# Tuning a nanobody against a RelE/ParE family toxin

The target, a type II toxin-antitoxin system RelE/ParE family toxin from unclassified Flavobacteriales: MVEQQHYEIEITHPARKRYREEILNYLLDNFSFERALKINDNITELVATLSTIPERGTLEQQLENYHQKFRFILHKETRNLEIKIIYYVNQSIKKVYVTDFFPVLMYPEKLKRRN

The starting nanobody: QVQLVESGGGLVQAGGSLRLSCAVSGRTSSIPAMGWFRQAPGKEREFVAGITWDGAKTYVADSAKGRFTISRDNAKNSVYLQMDSLKPEDTALYYCAAVTLGARISPNEPARSTYWGQGTQVTVSS

Computed backbone of the complex, before any changes:
Amino acid sequence: MVEQQHYEIEITHPARKRYREEILNYLLDNFSFERALKINDNITELVATLSTIPERGTLEQQLENYHQKFRFILHKETRNLEIKIIYYVNQSIKKVYVTDFFPVLMYPEKLKRRN
Amino acid sequence: QVQLVESGGGLVQAGGSLRLSCAVSGRTSSIPAMGWFRQAPGKEREFVAGITWDGAKTYVADSAKGRFTISRDNAKNSVYLQMDSLKPEDTALYYCAAVTLGARISPNEPARSTYWGQGTQVTVSS
Repeated sequence: MVEQQHYEIEITHPARKRYREEILNYLLDNFSFERALKINDNITELVATLSTIPERGTLEQQLENYHQKFRFILHKETRNLEIKIIYYVNQSIKKVYVTDFFPVLMYPEKLKRRN
Repeated sequence: QVQLVESGGGLVQAGGSLRLSCAVSGRTSSIPAMGWFRQAPGKEREFVAGITWDGAKTYVADSAKGRFTISRDNAKNSVYLQMDSLKPEDTALYYCAAVTLGARISPNEPARSTYWGQGTQVTVSS
């Protein structure tokens, strides 16, 4: 029998601000409203998976000199849309803190050639 | 922690107009977009109109284009749907939705990225 630890996830104010102002605004600008909502749901569901086995994320080497062990997971929605979700785990209180949503790739598809 | 209350529904004759309102309360400071959806009996819920919180962009479904207009009032934390040239096919329960990324995701509850109101009924008679 395997006992799973379940973590509460807090998305920090700076992370929510960056998500709203950069990522969600991009989605609404570049997709239909319905598609943007679906992508938002997909990202939220991926974040929610951090409630279990959050140490599975890759250690973020550019932040390795900090007190916390920052990790990331990647959300790839399309070939042009990939988001790095940066977080750390506080084991003592069973919480995950999502601290950033970083757009690794975020640009519109090229215009198709007219004939 | 976000509450949405729709109002303005009712019974109207075909060709008439209604204005729906959606008042948002609770922790509202980070709602980037809001929308209207509708569901007729026995049908799936469908998108009607949406608006970014800054008001820069609006979206209207093809079935409502030219007849419905979405707008907002930031001072009142409200979004409106002006419905003109109503048809019997517009009869439905109309829901307001708020799109957000919440501050907390609990393992005991489904993750929430969209908040919904209870709906307001619009009935269009011929």

The site spans a helical face of the target, from Arg16 to Ala48, and a strand around Ile9 and Ile11 that pairs with the nanobody's CDR3 backbone. Numbering is sequential along each chain, not an antibody scheme. Changed residues always belong to the binder, and their partners to the target. All structures and binding outcomes here are computed, not measured.

## 1. Val99Thr, Arg112Gln and Ser113Leu

In CDR3, Val99 rests against target Leu37 and Asn40, Arg112 grazes Thr44, and Ser113 hydrogen-bonds to Asp41. These changes are predicted to weaken binding. Thr99 gains a hydrogen bond to Asn40, but Gln112 finds no steady partner and Leu113 loses the Asp41 bond. Any of them could be responsible.

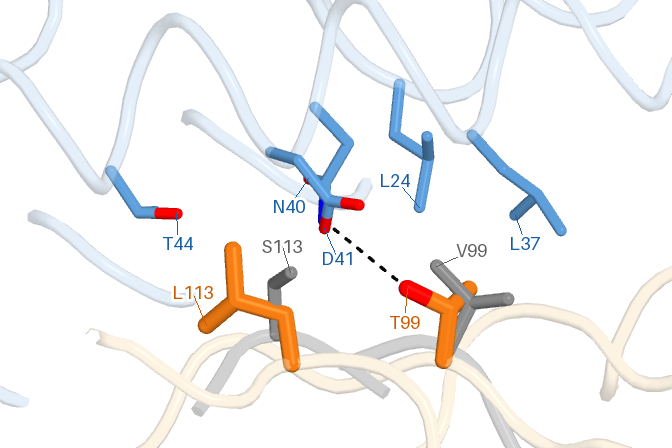
Ser113Leu and Val99Thr near target Leu37, Asn40 and Asp41, with old side chains gray, new ones orange and target residues blue. Dashes in these pictures mark polar contacts in a single prediction; the text follows the consensus of the predictions, so the two can differ.

## 2. Lys57Arg

Lys57, in CDR2, forms a salt bridge with target Asp29. For Lys57Arg, the model expects binding to rise. The bridge persists, and arginine's broad guanidinium group may engage the carboxylate better, though contacts also shift elsewhere. This becomes the running best.

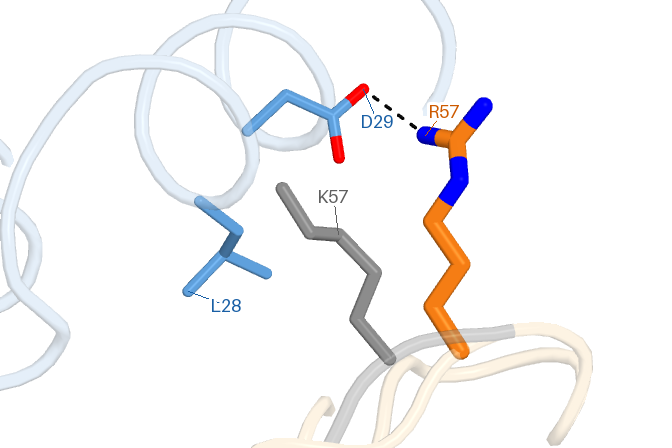
Lys57Arg beside target Leu28 and Asp29.

## 3. Ala103Val and Ser113Ile

Ala103, in CDR3, pairs its backbone with target Ile11 and touches Arg16. Ser113 now hydrogen-bonds to Asn40, Asp41 and Thr44. When both changes are introduced, the modelled complex is weaker. Val103 keeps alanine's contacts, while Ile113 brings a bulky, nonpolar group into a polar patch, making it the likelier cause.

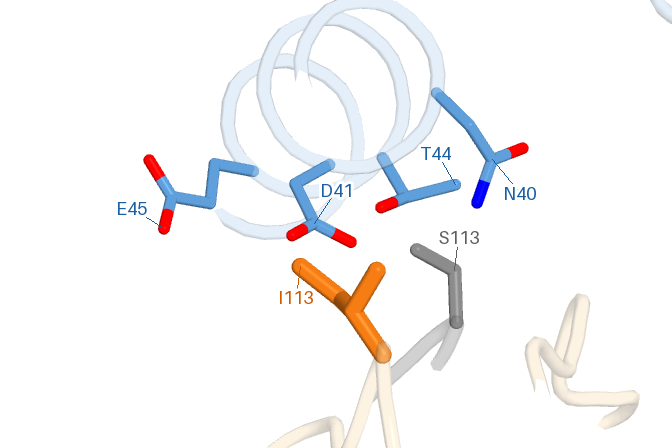
Ser113Ile among target Asn40, Asp41, Thr44 and Glu45.

## 4. Ala103Val

Here only the alanine facing target Ile11 and Arg16 changes. The predicted verdict on binding is neutral. Valine keeps both contacts, as befits a position that bonds through its backbone. This points to Ser113Ile as the previous candidate's liability.

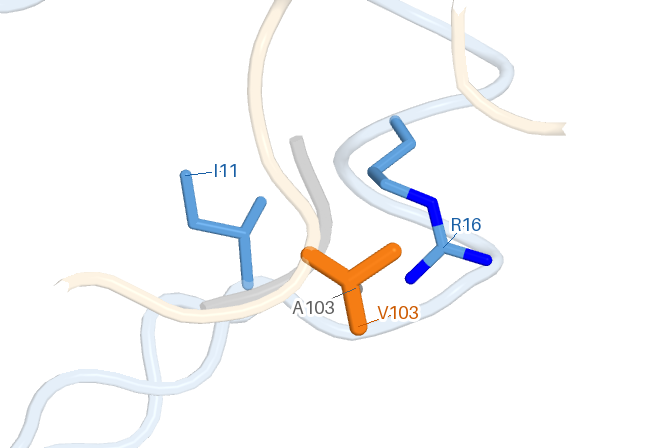
Ala103Val beside target Ile11 and Arg16.

## 5. Ser29Phe, Ser30Asp and Ala111Pro

In CDR1, Ser29 hydrogen-bonds to target Arg16 and Ser30 brushes Arg20; in CDR3, Ala111 skims Thr44 and Ala48. The changes leave the binder's predicted hold about as it was. Asp30 forms salt bridges with both arginines and Pro111 settles against Ala48, but Phe29 has no steady contact. Gains and losses may cancel.

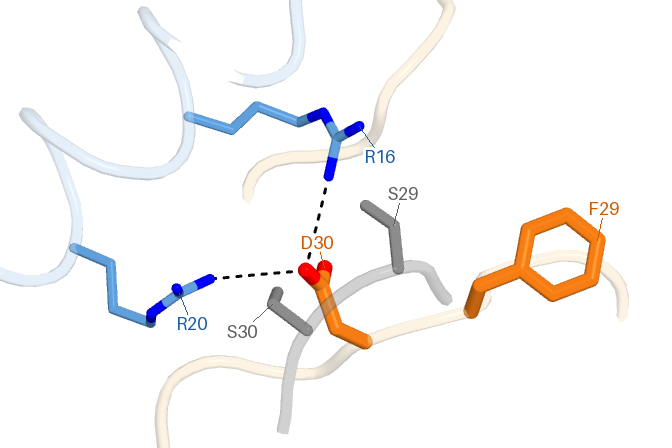
Ser30Asp and Ser29Phe near target Arg16 and Arg20.

## 6. Ser30Lys, Gly50Trp and Arg57Lys

Ser30 lies just within reach of target Arg20, Gly50 in CDR2 grazes Phe33, and Arg57 bridges to Asp29. Given these changes, the candidate is expected to roughly equal the running best. Lys30 finds no partner, Lys57 keeps the bridge, and Trp50 covers Leu28 and Phe33. That nonpolar contact may offset giving up arginine.

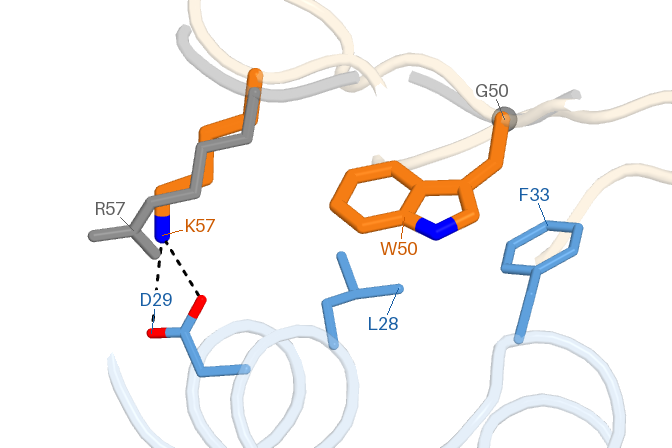
Arg57Lys and Gly50Trp near target Leu28, Asp29 and Phe33.

## 7. Ser30Ala and Ser113Glu

Ser30 makes only glancing contact with target Arg20, whereas Ser113 bonds to Asn40, Asp41 and Thr44. This pair is predicted to weaken binding greatly. Ala30 has no steady contact, and Glu113 puts a negative charge beside Asp41 and Glu45. Repulsion probably compounds the lost hydrogen bonds.

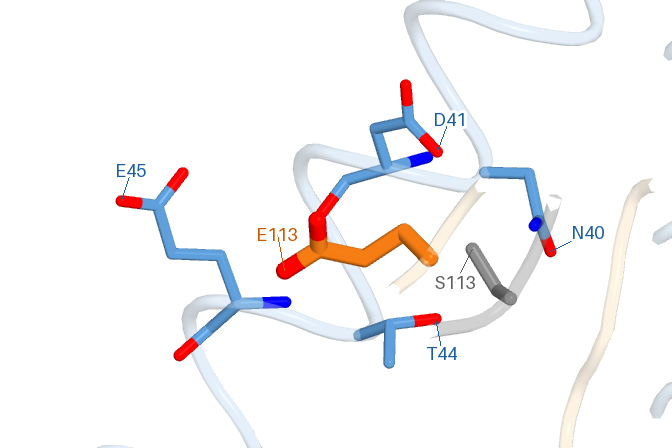
Ser113Glu among target Asn40, Asp41, Thr44 and Glu45.

## 8. Leu101Tyr

Leu101, in CDR3, nestles into a hydrophobic pocket formed by target Ile11, Tyr19 and Phe101. For Leu101Tyr, the model expects binding to fall. Tyrosine leaves the pocket for Arg16 and Arg20, hydrogen-bonding to the latter. Its hydroxyl may be hard to bury.

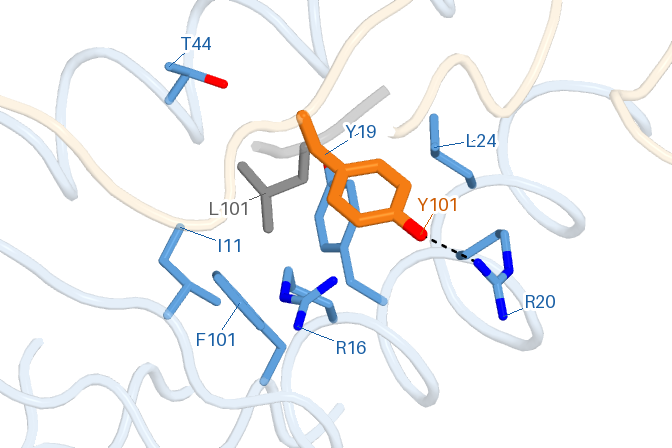
Leu101Tyr with target Ile11, Arg16, Tyr19, Arg20 and Phe101.

## 9. Leu101Phe, Gly102Thr and Ser113Ala

Leu101 fills that pocket, Gly102 brushes target Ile11 and Arg16, and Ser113 bonds around Asp41. With these changes, the modelled complex is about as tight as before. The new phenylalanine stays in the pocket, Thr102 remains peripheral, and Ala113 fits without hydrogen bonds. Small size may matter more at 113 than the hydroxyl does.

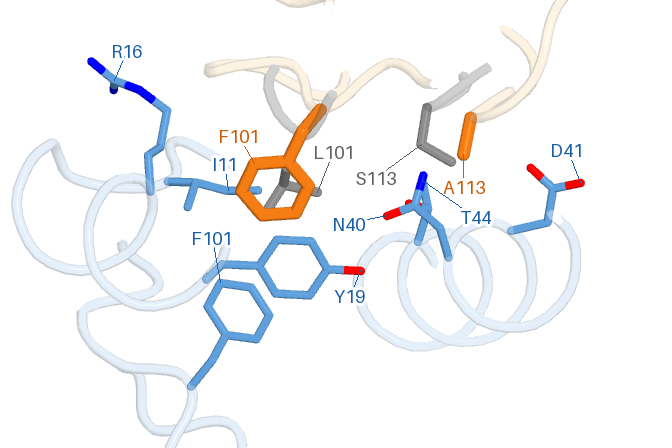
Leu101Phe and Ser113Ala with target Ile11, Tyr19, Phe101, Asn40 and Asp41.

## 10. Leu101Glu, Ala103Arg and Ser113Tyr

Leu101 occupies the pocket, Ala103 pairs with target Ile11, and Ser113 bonds around Asp41. The predicted verdict is strongly unfavorable. The model cannot place this binder reliably, so its contacts offer no explanation. Charge at 101 and bulk at 113 are plausible causes.

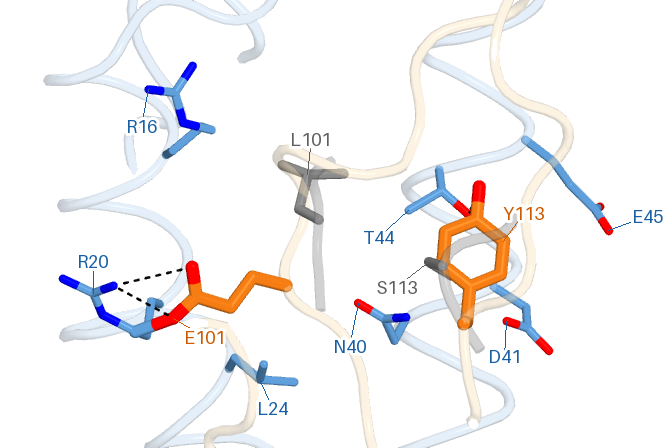
Leu101Glu and Ser113Tyr with target Arg16, Arg20, Asp41 and Thr44.

## 11. Arg112Ser and Thr114Ile

Arg112 grazes target Thr44, while Thr114, also in CDR3, touches Leu37 and hydrogen-bonds to Asp41. The changes loosen the binder's predicted hold. Ser112 remains marginal, and Ile114 keeps Leu37 but cannot bond to Asp41. The missing hydroxyl may matter, as may removing a positive charge near an acidic patch.

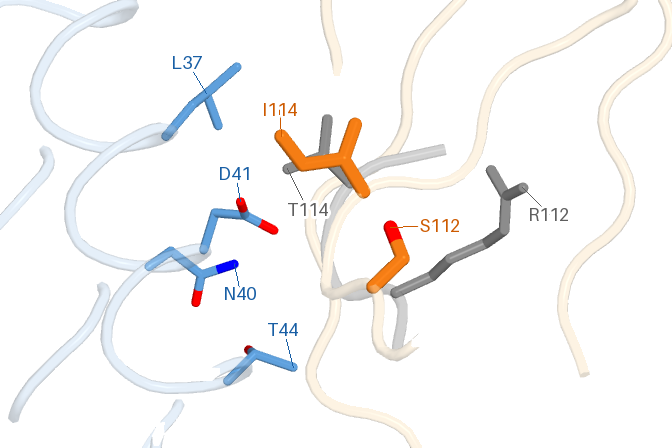
Thr114Ile and Arg112Ser near target Leu37, Asp41 and Thr44.

## 12. Pro32Leu, Ala103Val and Ala111Pro

Pro32, in CDR1, has no steady contact in the running best. Ala103 pairs with target Ile11, and Ala111 skims Thr44 and Ala48. This candidate is expected to far surpass the running best. Leu32 reaches Tyr19, Arg20 and Leu24, Val103 keeps the pairing, and Pro111 meets Ala48. Leucine's new hydrophobic contact is the likeliest contributor, though it is not tested alone. All three changes carry forward.

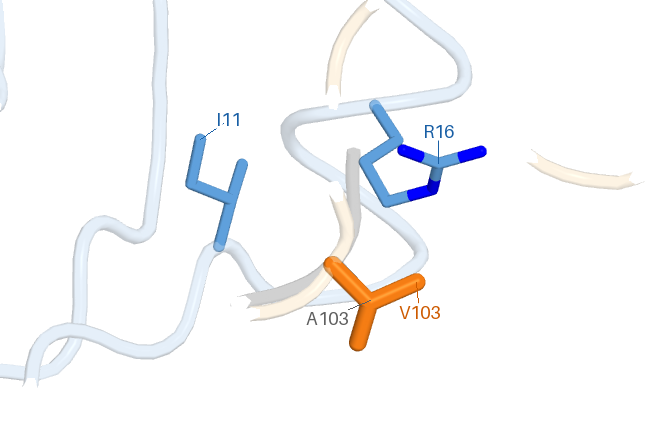
Ala103Val beside target Ile11 and Arg16.

## 13. Ser29Trp, Val99Gln and Thr100Gln

The backbones of Ser29 and Thr100 bond to target Arg16 and Asn40, respectively, and Val99 lies against Phe33, Leu37 and Asn40. These changes are predicted to weaken binding. Trp29 loses steady contact, Gln100 keeps its backbone bond, and Gln99 trades Phe33 for hydrogen bonds. Like threonine earlier, glutamine may be too polar at 99.

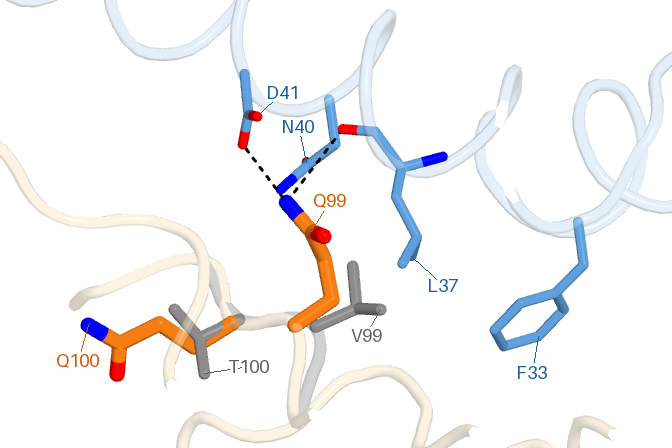
Val99Gln and Thr100Gln near target Phe33, Leu37, Asn40 and Asp41.

## 14. Ser113Gln

Ser113 hydrogen-bonds to target Asp41 and touches Thr44. For Ser113Gln, the model expects binding to fall. Glutamine touches both but makes no hydrogen bond, suggesting that polarity cannot make up for excess length.

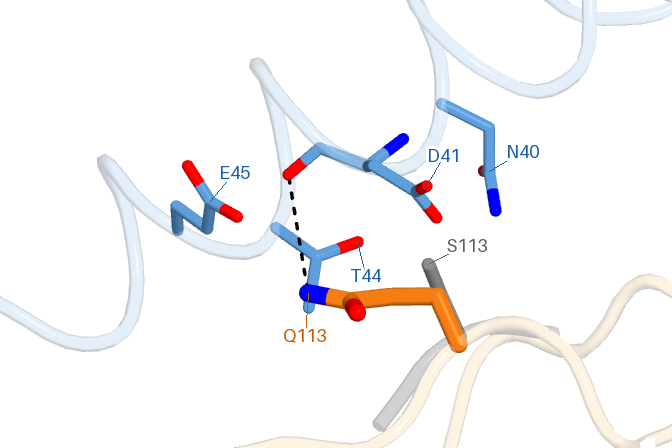
Ser113Gln among target Asn40, Asp41, Thr44 and Glu45.

## 15. Leu32Gln

Leu32 rests on target Tyr19, Arg20 and Leu24. When Leu32Gln is introduced, the modelled complex is weaker. Glutamine retains only Leu24. Since the two side chains are similar in size, leucine's nonpolar character is probably what counts.

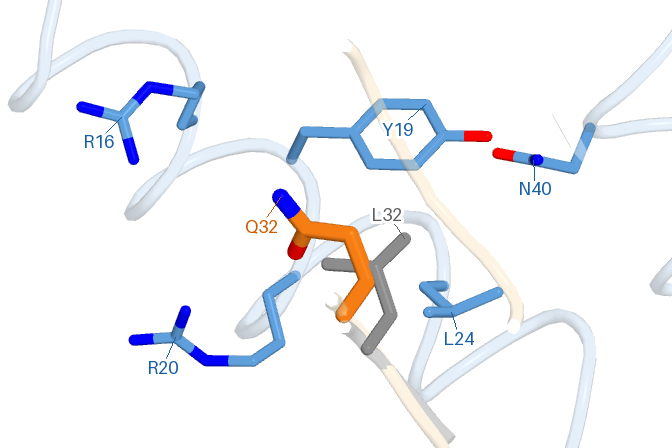
Leu32Gln near target Tyr19, Arg20 and Leu24.

## 16. Leu101Glu, Ser113Ala and Thr114Val

Leu101 fills the pocket and touches target Arg16, while Ser113 and Thr114 both bond to Asp41. The predicted verdict is strongly unfavorable. Glu101 abandons the pocket for salt bridges with Arg16 and Arg20, and both Asp41 bonds vanish. Because Ala113 was tolerated earlier, the emptied pocket and Val114 are the likelier causes.

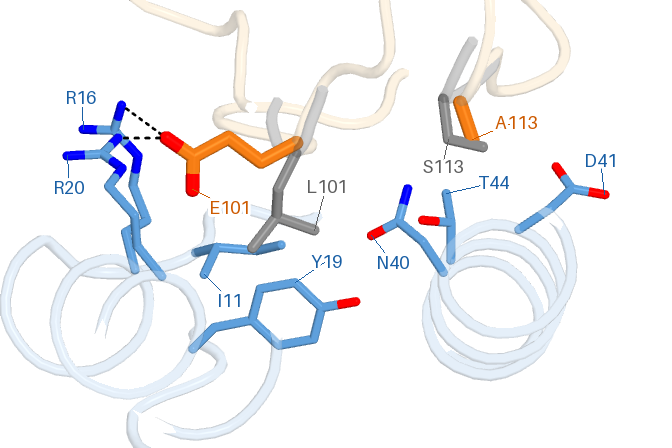
Leu101Glu and Ser113Ala with target Ile11, Arg16, Tyr19, Arg20 and Asp41.

## 17. Ser29Phe and Arg104His

Ser29 bonds through its backbone to target Arg16. Arg104, in CDR3, bridges to Glu8 but sits near the positive Lys95. The changes tighten the binder's predicted hold. The Phe29 backbone bonds to Arg20, and His104 lies against Glu10. Relieving repulsion from Lys95 may help, though neither change is isolated. Both carry forward.

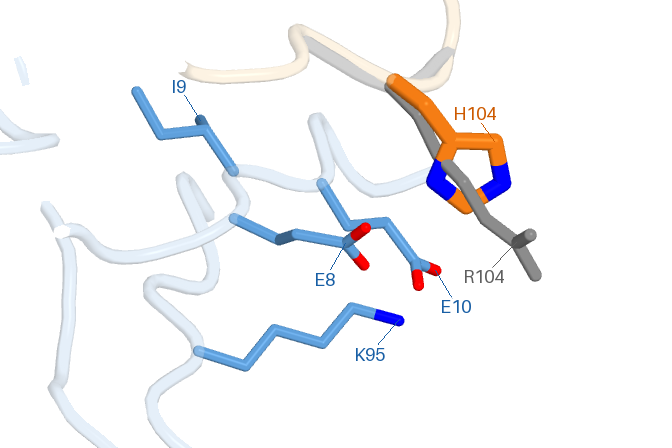
Arg104His near target Glu8, Glu10 and Lys95.

## 18. Gly50Lys and Gly102Leu

Gly50 grazes target Phe33, and Gly102 brushes Ile11 and Arg16. This candidate is expected to fall short of the running best. Lys50 touches Phe33 and bonds to the Leu28 backbone, and Leu102 meets Thr44. Meanwhile binder Leu101 loses target Ile11 and Phe101, so disturbing the pocket probably outweighs the additions.

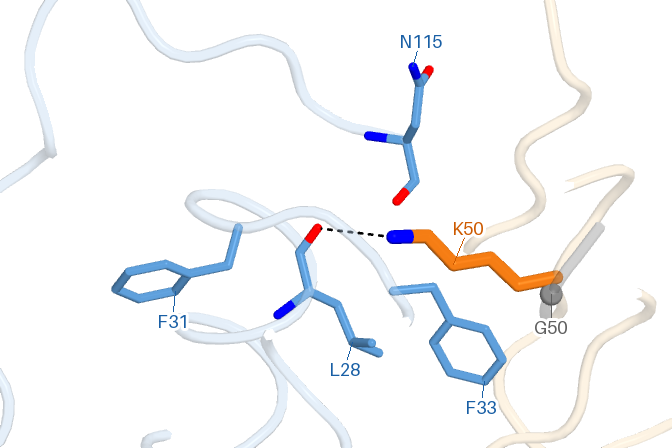
Gly50Lys near target Leu28 and Phe33.

## The final design

Candidate 17 is the overall best: QVQLVESGGGLVQAGGSLRLSCAVSGRTFSILAMGWFRQAPGKEREFVAGITWDGARTYVADSAKGRFTISRDNAKNSVYLQMDSLKPEDTALYYCAAVTLGVHISPNEPPRSTYWGQGTQVTVSS

It carries Ser29Phe, Pro32Leu, Lys57Arg, Ala103Val, Arg104His and Ala111Pro, and is predicted to bind far better than the start, with a confidently modelled interface.

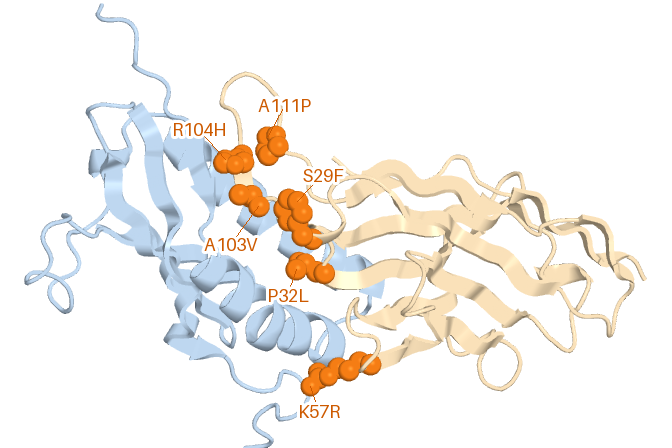
The final complex, with the target pale blue, the binder pale orange and side chains that differ from the start as orange spheres.

## What this target wants

The predictions favor nonpolar side chains at three binder positions: leucine at 32 against target Tyr19 and Leu24, valine at 99 against Phe33 and Leu37, and leucine or perhaps phenylalanine at 101 in the pocket of Ile11, Tyr19 and Phe101. Binder framework residues Phe37 and Phe47 also cover target Phe33, and binder residues 103 and 105 pair their backbones with the target strand.

Among polar contacts, they favor arginine at 57 facing target Asp29, and a small residue at 113 with threonine at 114 beside Asp41. Histidine at 104 appears suitable near target Lys95.

They disfavor bulk or negative charge at 113, polar groups at 32 and 101, and added contacts that come at the cost of the hydrophobic pocket.